Reading a minibinder's interface with an AMIN domain-containing protein

The starting design is a helical minibinder of 74 residues that lies across the strands of its target, an AMIN domain-containing protein from the Bacteroidota/Chlorobiota group. Every structure and binding effect described here comes from computation, not from measurement.

Target sequence: MTISAPWRHSWFHSVVALALWASTVGLAGCSGPASALRGGVADILMEEATNGLLIRLVGAGGNRESVSVIRSPRNWLLVTINDADVDLSRIRTLKPAGRVTKVDITLFETAVQVGFRFSEPISSFEIVEDRPRNDLLVSVFLGSQ

Starting binder: MSEVLKKLIEVMEEFEKIIGLPVYPEDEIALMLKVGVTEEEIAKILEKNKGDPKAQMQELFKLLAKKQAEHDAQ

Backbone model:
């Protein structure tokens, strides 16, 4: 296993040290796997990683076909959440941090688009499901390629 | 470049003005084609919502989301 421990930075692997302590909250956490949003996004969380950013769409694990991701000029990544409930009160609190220099939210009639501007070029991205948590992840890799 | 893609570029440029974020048509078109969006599908969306760039792009983003998911599942 070549992961790095989370507090140490790598991805690991889960990168995911944070996920581990969630299990230690344990028994009290039987509140169910998700926000109860039907096909929805309850929150968006950002975690810095060594070579990029992990964007977590909380509660959106079953919504992969509802989410599109594109790169735009000047280091923008646009995440569009289609035909799904989005908790705007939480998402509007999303602030630039680390390598994300700006966050922008655009509302459509049946969609919400969240733009993330990075301080350096986006080399690639992946969209993956985190089924145990019922979340959708957008893994963004930064750097000129 | 085809007439469909030229129209799409015009729509994307109008969309940029609406959302206030930059759009780079060449990269976005390349992504659409890579994941299997066809010019015929684009043309249908553009005609259905003619005169409404925001609705045209919303429909394209919906299609793109499905195509990205299908492409990534392969």

The binder's helix 4 makes the longest stretch of contact, with F61 against the target's I70 and T80 and Q68 hydrogen-bonded to the backbone of target V69. From helix 1, F15 and I19 meet the target's F108 and T106. The loop carrying L21, P22 and Y24 covers the target around P73 and W76, while E28 and L31 of helix 2 rest on target I70. Each mutant is built from the current lead, the best design so far, and compared with it.

What is the predicted binding outcome of L21->I with Q68->Y? A reduction. Binder L21 lay against the target's W76 and D104, and Q68 bonded to its backbone. The mutant has no reliable placement, so neither mutation can be singled out. The starting design remains the current lead.

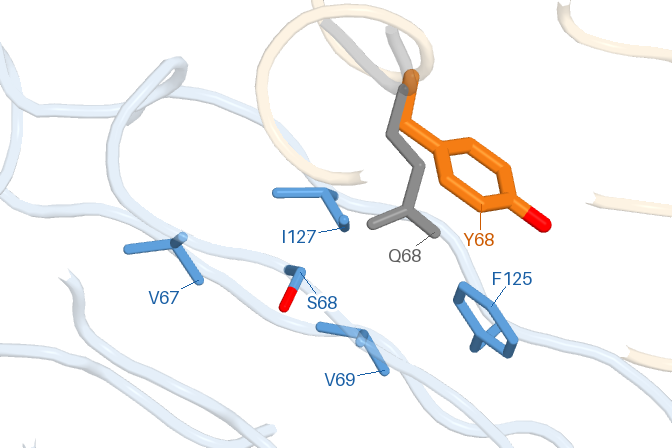
Q68->Y overlaid near target V67, S68, V69 and F125, with the old side chain gray, the new one orange and target residues blue. These views use one predicted model apiece and draw its polar contacts as dashes; the description keeps to bonds found in a majority of the models.

Is E26->Y with D27->E predicted to reduce binding? No, it increases it greatly. Neither helix 2 position had a steady contact, and Y26 still has none, but E27 now touches the target's P73 and forms a salt bridge with its loop residue R74. Glutamate's extra carbon plausibly supplies the reach, though neither mutation is tested alone. The binder also shifts, bringing Y24 onto target R74 and F61 onto target L78. Both mutations are carried forward in the new lead.

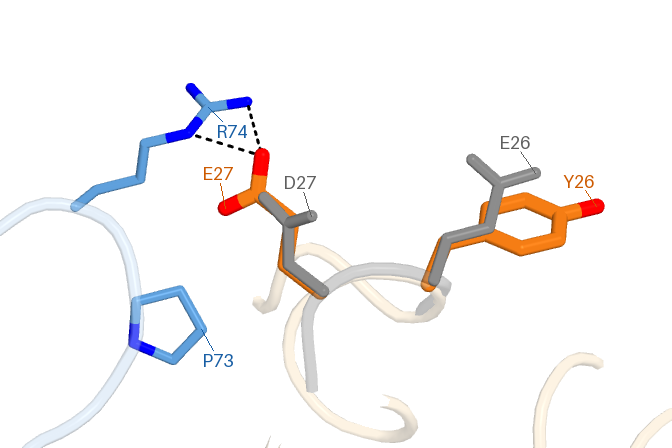
D27->E and E26->Y, with target P73 and R74.

Does F15->T with L21->Q give better predicted affinity than the current lead has? No, far poorer. The small threonine in helix 1 loses phenylalanine's contact with target F108, and Q21 trades target D104 for W76 and L78. The binder moves and its E27 salt bridge breaks. Losing two hydrophobic side chains may loosen this edge of the interface.

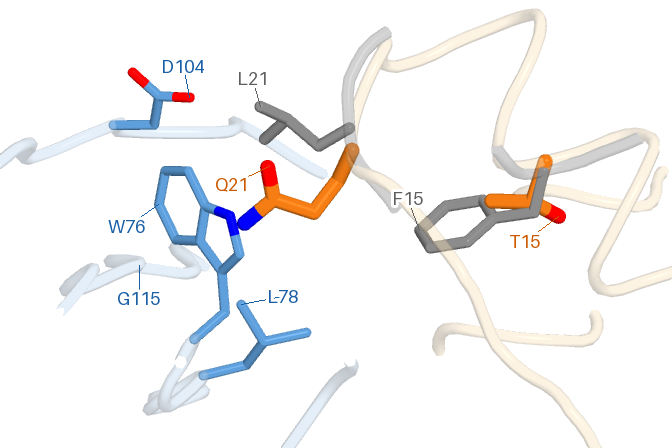
L21->Q and F15->T, with target W76, L78 and D104.

How does predicted binding shift, if at all, with I19->T? It shifts upward. In the current lead, I19 of helix 1 only grazes the target's T106, whereas threonine settles against it. Binder L21 and P22 also gain contact with target W76, and Y24 with P73. The smaller side chain may let the neighboring loop seat more closely. This mutant becomes the current lead.

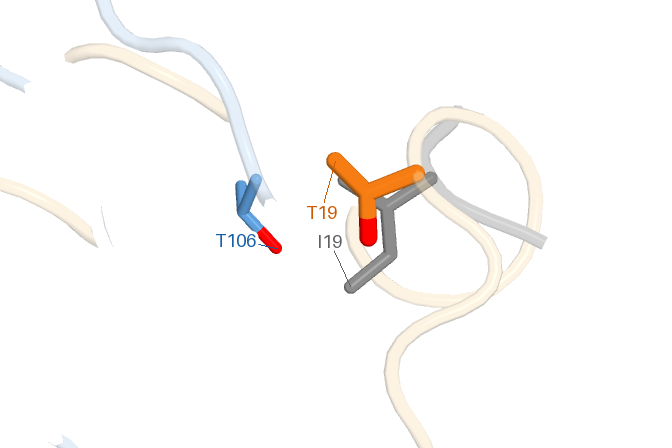
I19->T beside target T106.

Is the mutant with Y24->E and Q68->N predicted to be a stronger binder? No, a much weaker one, with no dependable pose. Binder Y24 covered the target's P73 and R74, while Q68 lay along I70 and R71 and bonded to the R71 backbone. Either the missing ring or the shorter amide could be responsible.

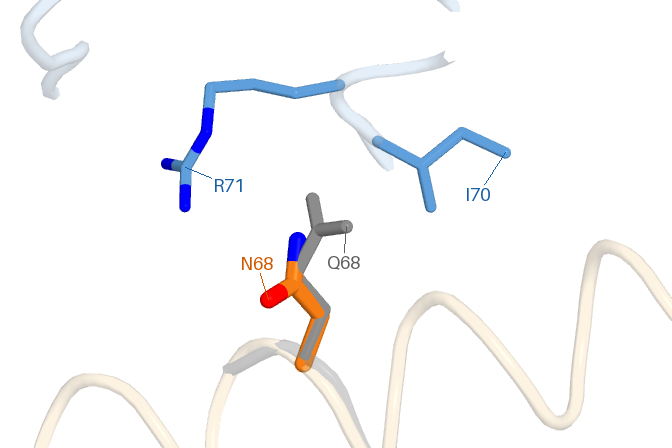
Q68->N overlaid near target I70 and R71.

What does D52->V do to predicted binding? It causes a large reduction, leaving the binder's position uncertain. D52 sits in a binder loop without steady target contact, so the contacts do not explain this. Aspartate may help shape the loop leading into helix 4.

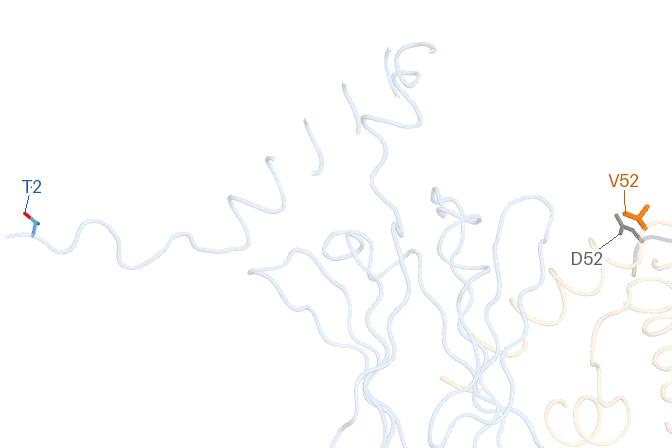
D52->V, with target T2.

Is E28->Q with A65->M expected to reduce binding? Yes, sharply, and no convincing pose emerges. Binder E28 hydrogen-bonded to the target's S72 and touched P73, while A65 in helix 4 skimmed the strand from S68 to I70. Removing the charge could weaken that bond, or methionine could crowd the strand.

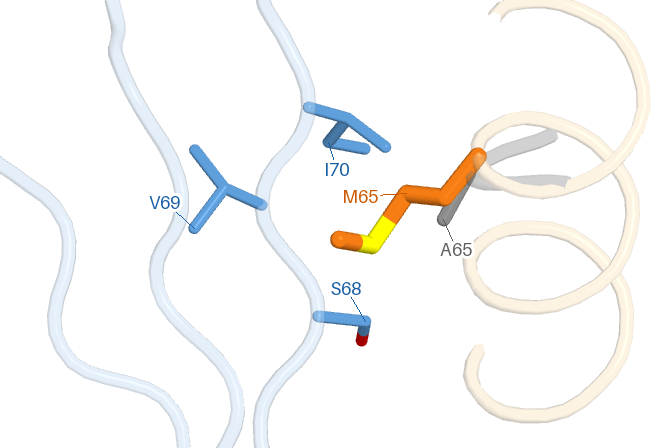
A65->M overlaid near target S68, V69 and I70.

Does T19->E with F61->L improve on the current lead's predicted affinity? No, it is far poorer. E19 still meets target T106. Binder F61 spanned the target's I70, L78, F108 and Q113, but leucine keeps only F108 and adds T80. The binder shifts, and Y24 and E27 lose contact with target R74. Leucine may be too small for this patch, although both mutations could contribute.

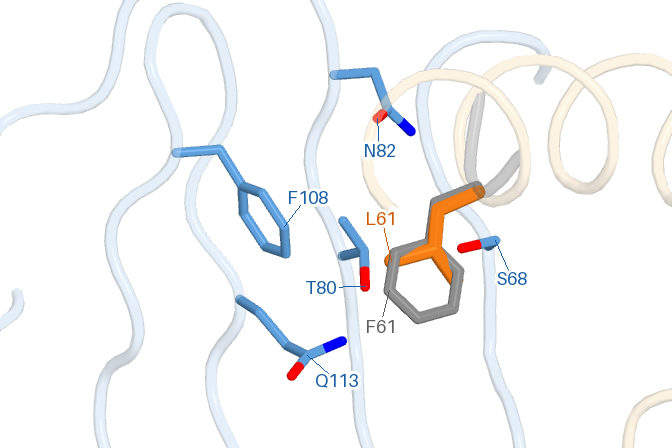
F61->L, with target T80, F108 and Q113.

Which way does predicted binding move with A65->L? Far downward, with no trustworthy placement. Alanine's light touch on the target's S68, V69 and I70 might look like room to fill. This single mutation suggests instead that helix 4 passes too close to the strand to fit a bulky side chain.

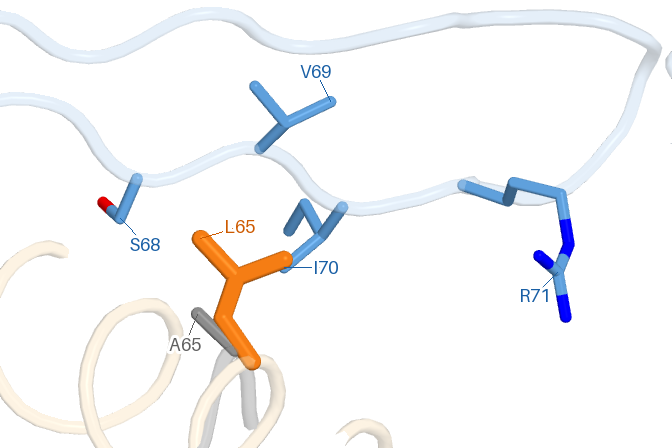
A65->L overlaid near target S68, V69, I70 and R71.

Is the L31->V mutant a stronger binder in the model? No, it binds about as well. Leucine in helix 2 only brushes the target's R71, S72 and P73, and valine brushes P73 alone, so little seems to depend on this position. The current lead stays.

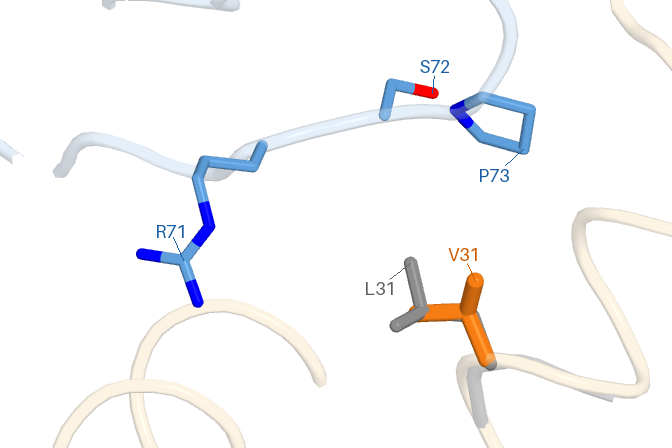
L31->V near target R71, S72 and P73.

What is the predicted outcome of Q68->Y by itself? A large reduction, and the pose becomes unreliable. Binder glutamine lay against the target's I70 and R71, with its amide bonded to the R71 backbone. A rigid ring probably cannot reproduce that fit along the strand.

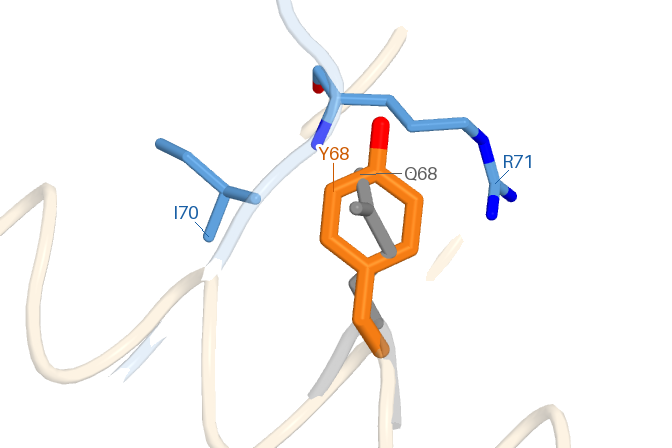
Q68->Y overlaid near target I70 and R71.

Does E28->F reduce predicted binding? Yes, greatly. Phenylalanine cannot make glutamate's hydrogen bond to target S72 and lands on I70 instead. The binder shifts, and its E27 leaves the target's P73 and R74 to pair with R71. The new hydrophobic contact apparently does not repay the lost arrangement.

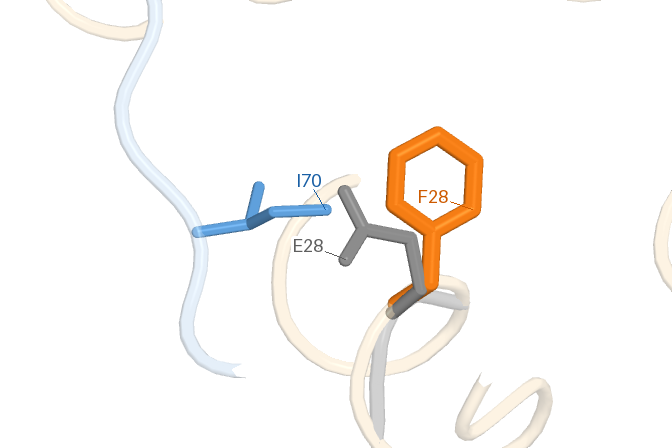
E28->F, with target I70.

Does T19->E with D52->K give better computed affinity than the current lead has? No, poorer. E19 keeps the contact with target T106, and K52, like aspartate, has no steady partner. Binder A65 gains target I70, but Y24 loses P73 and F61 loses Q113. The cost cannot be assigned to either mutation.

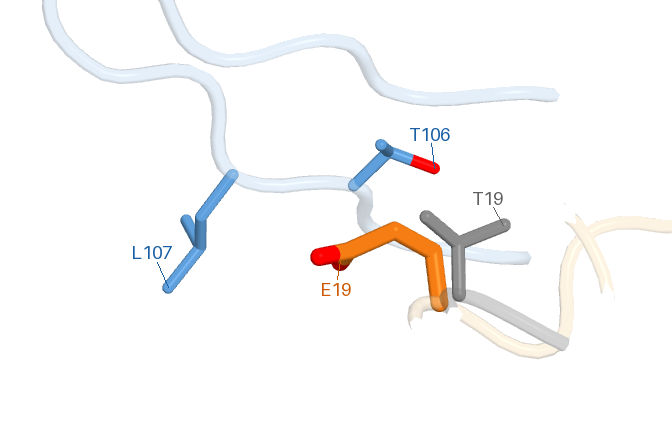
T19->E near target T106 and L107.

How does predicted binding shift with T19->N and A65->D? Steeply downward. N19 stays on target T106, and D65 presses on the target's S68 and I70, while binder Y24 loses P73 and Q58 loses its hydrogen bond to target T110. A charge beside hydrophobic I70 is plausibly costly, and the result fits a need for a small residue at 65, though N19 may share the blame.

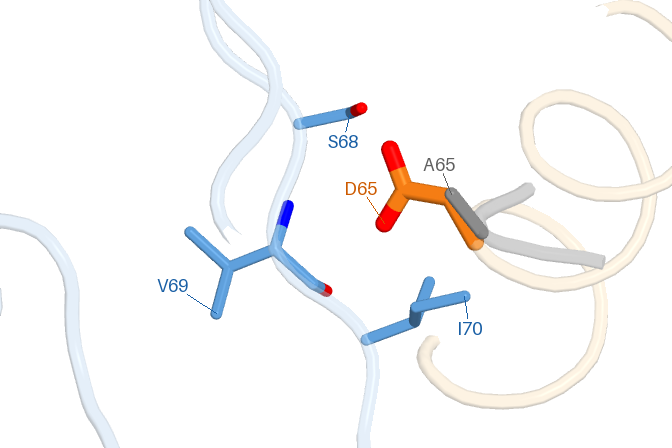
A65->D beside target S68, V69 and I70.

Is the mutant with Y24->W and L31->Y predicted to bind more strongly? No, about as well. Tryptophan keeps the target's P73 and R74 and adds W76, while Y31 only grazes R71. Other contacts are exchanged: binder L21 reaches target L78, for example, but E27 no longer lies against R74. Gains and losses seem to balance, and the current lead stays.

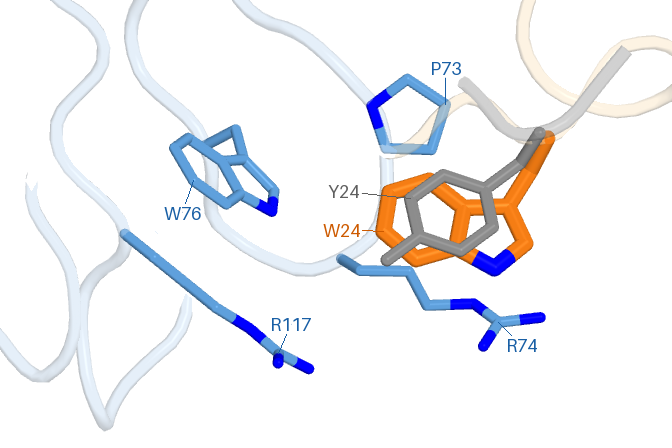
Y24->W, with target P73, R74, W76 and R117.

What is the modelled binding outcome of F61->K? A large reduction, with no credible pose. The binder's ring sat among the target's I70, L78, F108 and Q113, a largely hydrophobic patch likely to suit a charged lysine poorly.

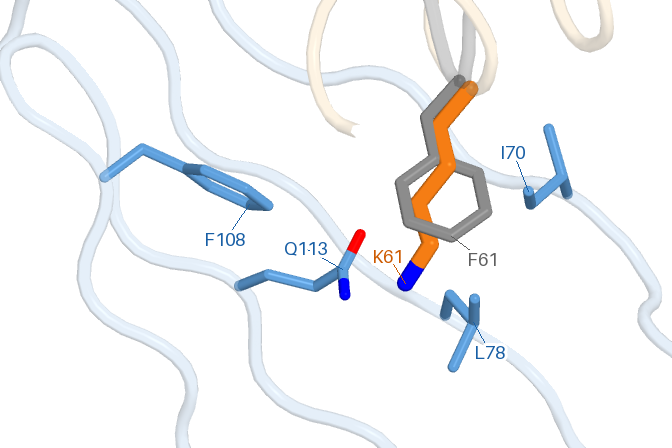
F61->K overlaid near target I70, L78, F108 and Q113.

The best design overall carries I19->T, E26->Y and D27->E. It is predicted to bind far better than the starting design, and its interface is modelled with confidence.

Final binder: MSEVLKKLIEVMEEFEKITGLPVYPYEEIALMLKVGVTEEEIAKILEKNKGDPKAQMQELFKLLAKKQAEHDAQ

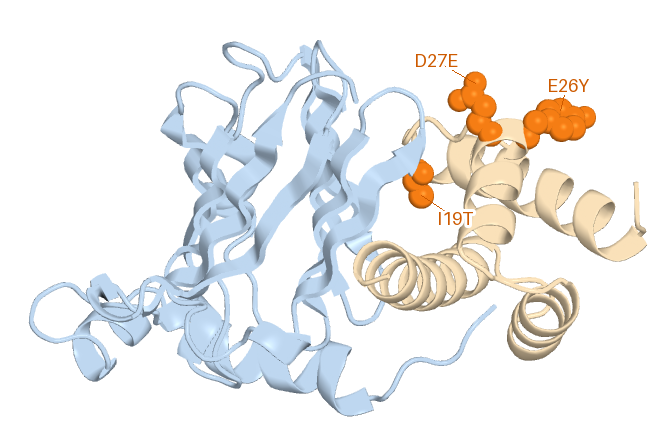
The whole final complex, with the target pale blue, the binder pale orange and the side chains that differ from the start as orange spheres.

The predictions favor a binder that covers the target's hydrophobic strand face and secures the edges with polar contacts. In helix 4, that means phenylalanine at 61 over the target's I70, L78 and F108, a small alanine at 65, and glutamine at 68 reaching the target backbone. The binder's K54, Q58 and D72, never varied, add polar links to the target's L107 backbone, T110 and R71.

Around the target's S72 to R74, the favored binder has an aromatic residue at 24 and glutamates at 27 and 28. Threonine is preferred to isoleucine at 19, against target T106. Keeping binder F15 and L21 also looks prudent, though, like positions 24 and 27, they are changed only in pairs. Position 31 appears tolerant. The predictions argue against charge at binder position 61, bulk at 65, aromatic rings at 28 or 68, and replacing D52, even though it has no steady contact with the target.